Student: The target is small ribosomal subunit protein uS10c from Ochrophyta: MSSLNKHIKTRVRLESFDHKLLTIACNSLIDGISSINGIAKGPIPLPTKKRIYCVLRSPHVDKKSREHFEIKIHKRLLEIYTPQNVENIADSFLKIAIPPGVSIKLS

The starting minibinder is: NKYVELVKKVVKKSDSPQGLFAIRLLVFFLMKVSKDAKISRELLKIFKKAAKKISKKGSKEFREMAKEFIENLEELLEEIEEEEEERHQ

Modelled complex:
């Protein structure tokens, strides 16, 4: 039981074509948040998004000559709660390592 | 303002894509803590300058990511501006 209403809640939405990269990113965020006495809830897996891409073989737009690729986009939600008055927050955030290939949106 | 100076300090320490994420997270956090539109606009200005500098070293994909970071921070700024207007009657 804690007074989490004095913490800043930030939702972190992570997306990647490679679910292993998401795990690395989430762990790095959790470690960084723990070092400033924050609390991380999750990560919560979100539904995988599929995207279909068309590749044109010629300068003309011709549906019969198109190729289609299906790519899966894995998604996770991580909620972090950080104390409002943290003196070493910048140093802790600098230690967070997000691998290339992970897209992050904060809210 | 100490938030602005803190962000400037971090920007001087880092010139990498991972550094830009740390700066983004810090700016996002400080904007939420301050809830002050003037401070938030100044923090966003510093972030945009840092993102432009770091993007010169990066790929097209990194520059698109930096643009998304800016848009996300602008959304938060709009929320702060709206809340600030509600407090002024």

How does it sit?

Tutor: Mainly on its second helix, where Phe21, Ala22, Leu25 and Leu26 cover a hydrophobic target patch including Phe93, Ile96 and Leu106. Binder Arg24, Lys32 and Asn72 hydrogen-bond to the target's backbone, and binder Lys13 forms a salt bridge with target Asp91. All structures and binding outcomes here are computer predictions, not measurements.

Student: What does p.Leu26Ala + p.Phe29Arg do to the binder?

Tutor: It is predicted to be very damaging. Leu26 originally touches target Phe93, and Phe29 lies against target Ile8 and Ile89. Shrinking one and charging the other may spoil hydrophobic packing, but no reliable bound arrangement emerges.

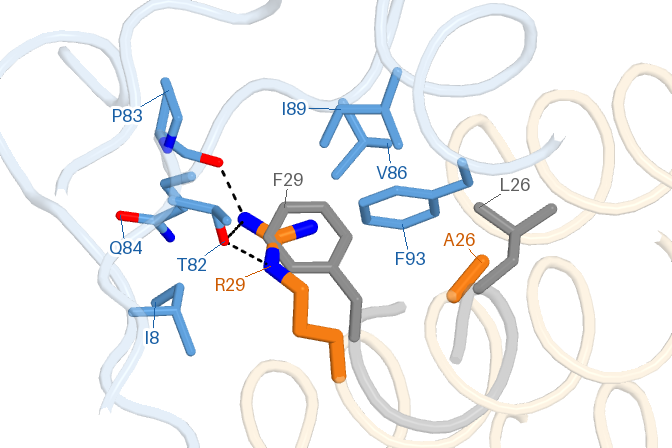
The p.Leu26Ala + p.Phe29Arg sites near target Ile8, Ile89 and Phe93, with old side chains gray, new ones orange and target residues blue. In every panel, a dashed line is a polar contact in that particular model; the discussion ignores those that don't recur across predictions.

Student: And p.Leu6Phe + p.Asn72Gln?

Tutor: That scores far below the start. Leu6 meets target Ala90, and Asn72 bonds to the backbone of target Leu106. Larger replacements may fit poorly, though the complex is too uncertain to tell.

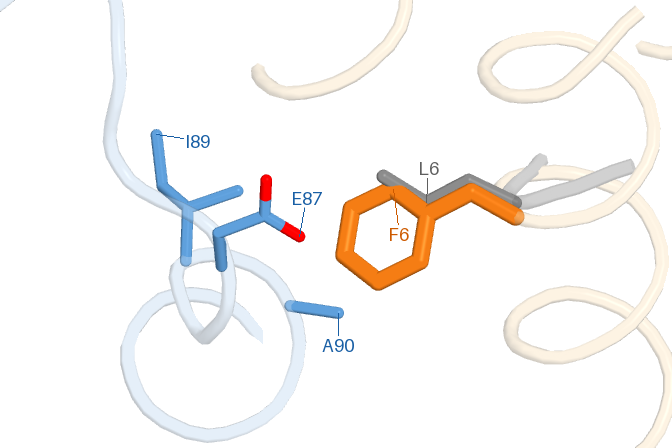
The p.Leu6Phe site beside target Ile89 and Ala90.

Student: What about p.Gln18Ile + p.Leu25Phe + p.Lys32Leu?

Tutor: The predicted effect is strongly negative, with no dependable placement. Leucine cannot reproduce lysine's hydrogen bonds to the target backbone at Lys9 and Ser107, and phenylalanine might crowd target Phe93. Gln18, beside target Ala97, changes too, so the cause stays open.

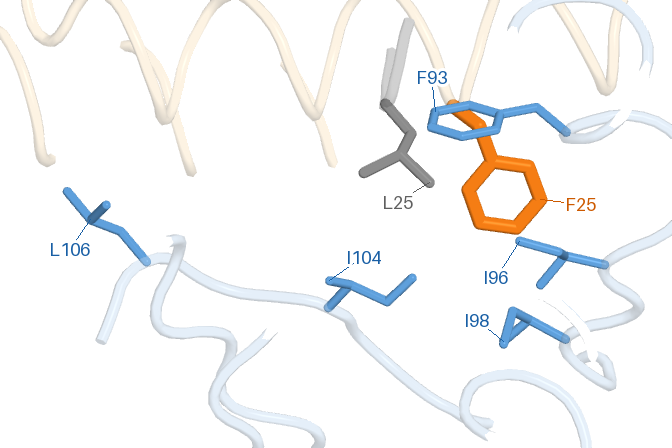
The p.Leu25Phe site near target Phe93 and Leu106.

Student: How does p.Leu6Tyr + p.Leu26Ile fare?

Tutor: It scores below the start. Tyr6 adds backbone hydrogen bonds to target Ile89 and Ala90, and Ile26 reaches both while keeping target Phe93. These gains don't explain the decline.

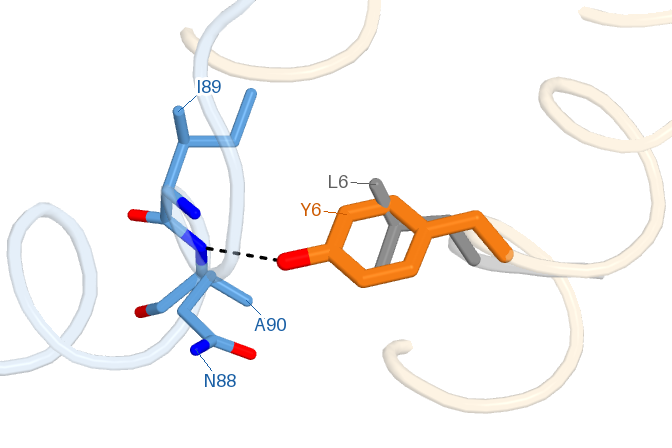
The p.Leu6Tyr change with target Asn88, Ile89 and Ala90.

Student: And p.Phe21Tyr + p.Ala22Trp?

Tutor: This is predicted to diminish binding sharply. Phe21 nestles among target Leu29, Ile96, Ile98 and Ile104, and Ala22 against target Phe93 and Leu94. A hydroxyl and a bulky ring may be hard to accommodate there, but there is no trustworthy structure to check.

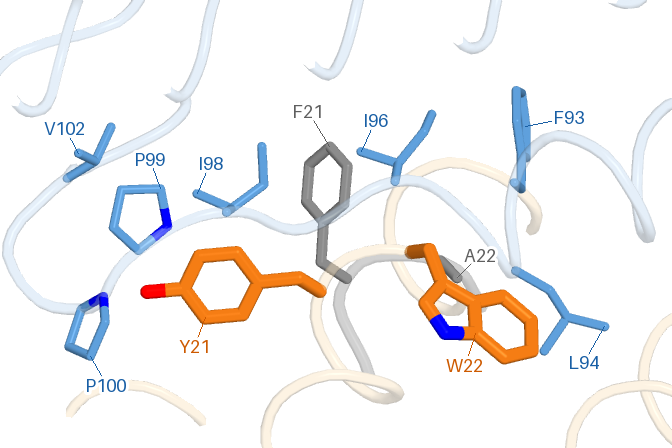
The p.Phe21Tyr + p.Ala22Trp sites near target Phe93, Leu94 and Ile98.

Student: What happens with p.Arg24His + p.Met65Glu?

Tutor: It is predicted to be advantageous and becomes the best design so far. His24 still touches target Leu106 but loses arginine's backbone bond to target Ile104. In helix 4, Glu65 grazes target Val102, where methionine had no lasting contact. Neither clearly explains the gain; both changes carry forward.

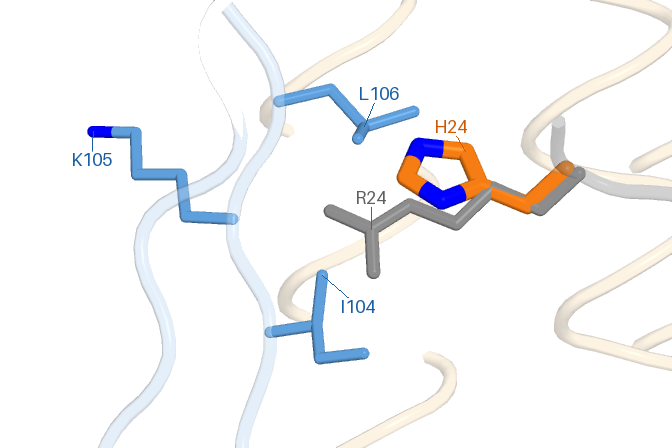
The p.Arg24His change beside target Ile104 and Leu106.

Student: On that design, what does p.Phe21Gln + p.Val33Met do?

Tutor: The predicted effect is negative. Of phenylalanine's target partners, Gln21 keeps only Ile98, and the binder's Lys13 salt bridge disappears. Met33 touches target Ile8 as valine did. A polar amide probably fills the hydrophobic pocket poorly.

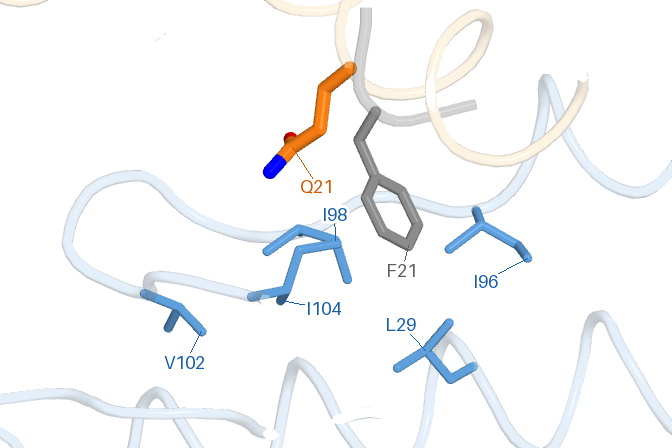
The p.Phe21Gln site among target Leu29, Ile96, Ile98 and Ile104.

Student: And p.Phe21Gln + p.Ala22Arg + p.Val33Met?

Tutor: It scores below the best design so far. Gln21 bonds to the backbone of target Val102, Arg22 keeps target Leu94, and Met33 adds target Val86. That apparently cannot offset losing most of the pocket packing and the salt bridge.

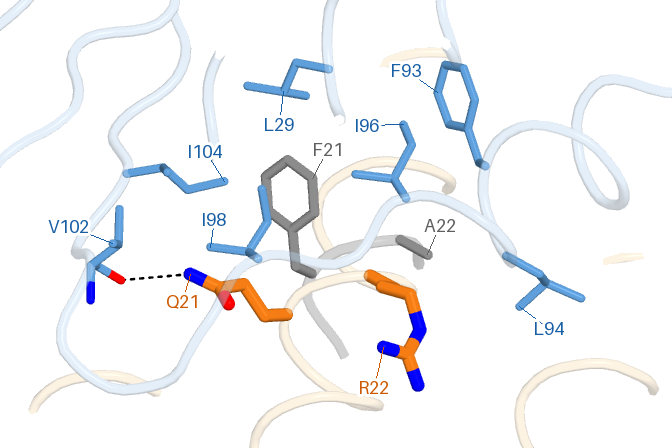
The p.Phe21Gln + p.Ala22Arg sites with target Leu94, Ile98 and Val102.

Student: What about p.Leu6Ile + p.Phe21Gln?

Tutor: This round is predicted to be damaging. Ile6 only brushes target Ala90, which leucine rested against, and Gln21 again holds just target Ile98. The salt bridge survives here, pointing toward lost packing as the problem.

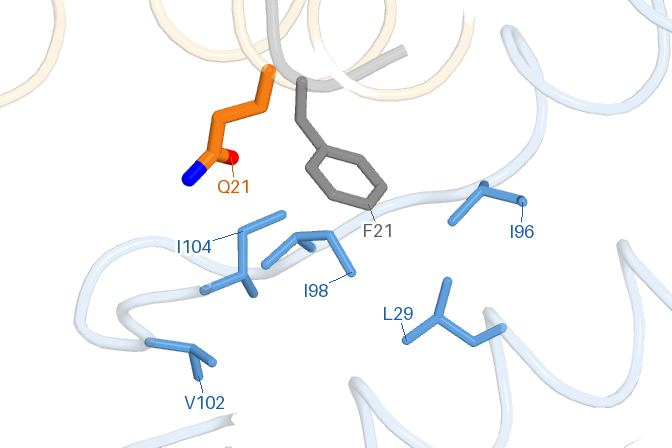
The p.Phe21Gln change near target Ile96 and Ile98.

Student: And p.Val10Ala + p.Ala22Arg + p.Val33Met?

Tutor: It is predicted to diminish binding. Ala10 keeps target Leu94, Arg22 adds backbone bonds to target Leu94 and Ile96, and position 33 trades target Ile8 for Gln84. Meanwhile binder Phe21 loses target Leu29 and Ile96, which may outweigh the new bonds.

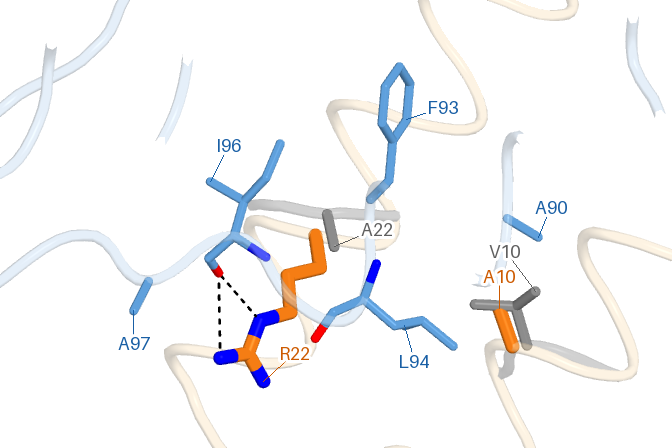
The p.Val10Ala + p.Ala22Arg sites beside target Leu94 and Ile96.

Student: How does p.Leu25Met + p.Leu26Met do?

Tutor: It scores below the best design so far. Both positions keep their partners, with Met25 adding target Leu29 and Met26 target Ile89. The contacts don't explain this; methionine's flexibility may carry a cost.

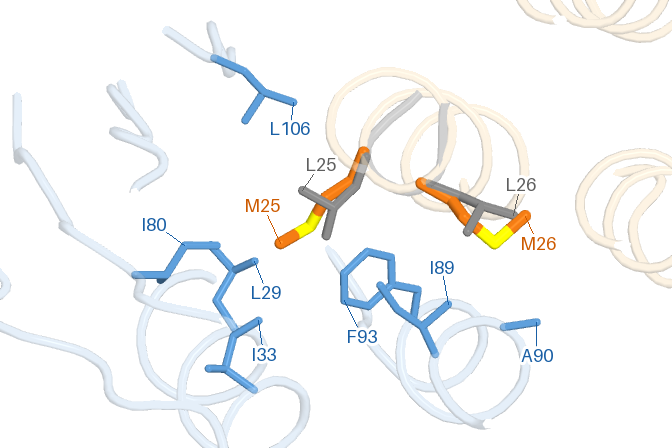
The p.Leu25Met + p.Leu26Met sites near target Leu29, Ile89 and Phe93.

Student: And p.Phe21Gln + p.Ala22Arg + p.Asn72Thr?

Tutor: The predicted effect is strongly negative. Gln21 and Arg22 gain bonds to the target backbone, but most pocket packing and the Lys13 salt bridge go. Thr72 also loses asparagine's bond to target Leu106, perhaps compounding the damage.

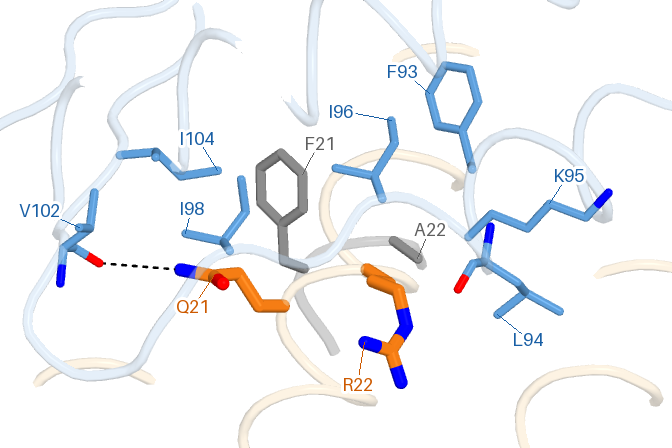
The p.Phe21Gln + p.Ala22Arg changes with target Leu94, Ile96 and Val102.

Student: What of p.Leu25Ile + p.Phe69Met?

Tutor: It is predicted to be damaging. Ile25 retains target Phe93 and Leu106, while position 69 gives up a faint touch on target Ile104. Binder Phe21 loses target Leu29 and Ile96, suggesting that these changes unsettle it indirectly.

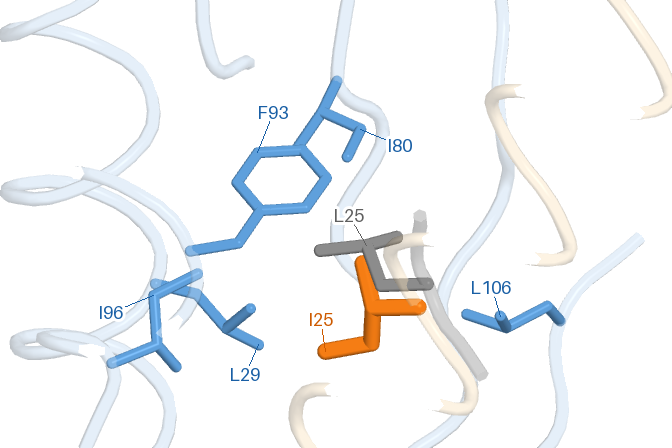
The p.Leu25Ile site near target Phe93 and Leu106.

Student: And p.Phe28Val + p.Phe29Thr + p.Asn72Thr?

Tutor: This is predicted to boost binding, and all three carry forward. Val28 keeps target Leu106 but releases Thr10 and Ser107, and Thr29 merely skims phenylalanine's former partners. Thr72 now hydrogen-bonds to target Lys105 and rests on target Leu106, unlike in its earlier round. Removing the rings may let the binder settle differently, but no change is isolated.

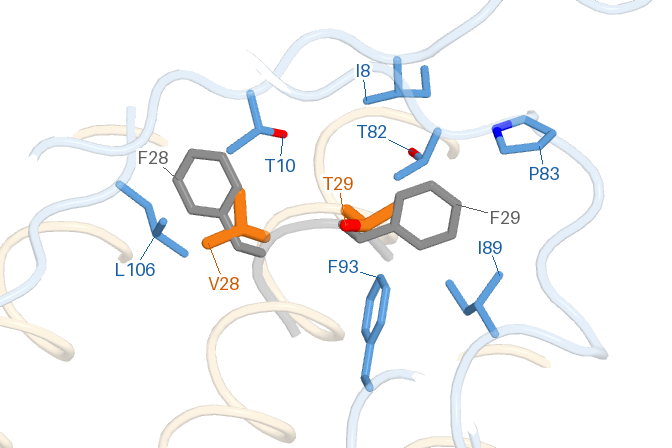
The p.Phe28Val + p.Phe29Thr sites with target Ile8, Thr10 and Leu106.

Student: From there, what does p.Phe21Gln + p.Glu74Lys do?

Tutor: It scores below the best design so far. Position 74 has no stable target contact either way, while Gln21 keeps only target Ile98. The missing ring is the likelier cause.

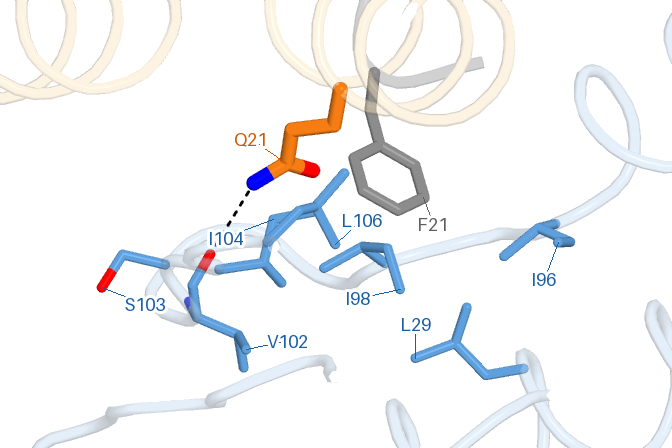
The p.Phe21Gln site among target Ile98, Ile104 and Leu106.

Student: And p.Tyr3Ala + p.Val33Met?

Tutor: It is predicted to be tolerated, scoring about the same, and is not kept. Binder positions 3 and 30 lose target Val86, while Met33 keeps target Ile8 and adds Gln84. These contacts may balance out or matter little.

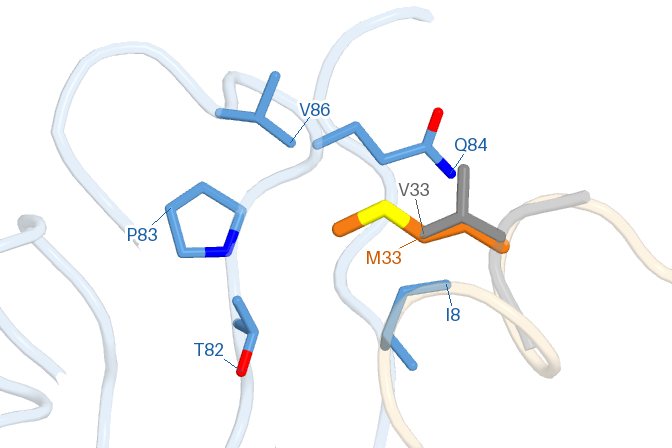
The p.Val33Met change beside target Ile8 and Gln84.

Student: Which design is best overall?

Tutor: The one with p.Arg24His + p.Phe28Val + p.Phe29Thr + p.Met65Glu + p.Asn72Thr, which scores far above the start and has a confidently predicted interface: NKYVELVKKVVKKSDSPQGLFAIHLLVVTLMKVSKDAKISRELLKIFKKAAKKISKKGSKEFREEAKEFIETLEELLEEIEEEEEERHQ

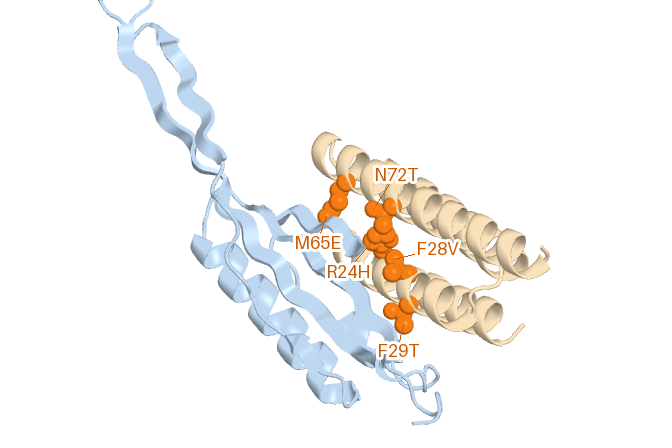
The whole final complex, target pale blue and binder pale orange, with changed side chains as orange spheres.

Student: So what does this target want?

Tutor: The predictions favor a hydrophobic second helix: Phe21 in the target's pocket of Leu29, Ile96, Ile98 and Ile104, with small Ala22 and leucines at 25 and 26 over target Phe93. Around that, the binder places polar partners: Lys13 for target Asp91, Gln18 and Lys32 for the target backbone, and Thr72 and Glu75 for target Lys105.

They also favor binder His24 with Glu65, and smaller residues at 28 and 29 with Thr72, though only as combinations. They disfavor every set that puts a polar group at binder position 21 or bulk at 22, even where hydrogen bonds are gained.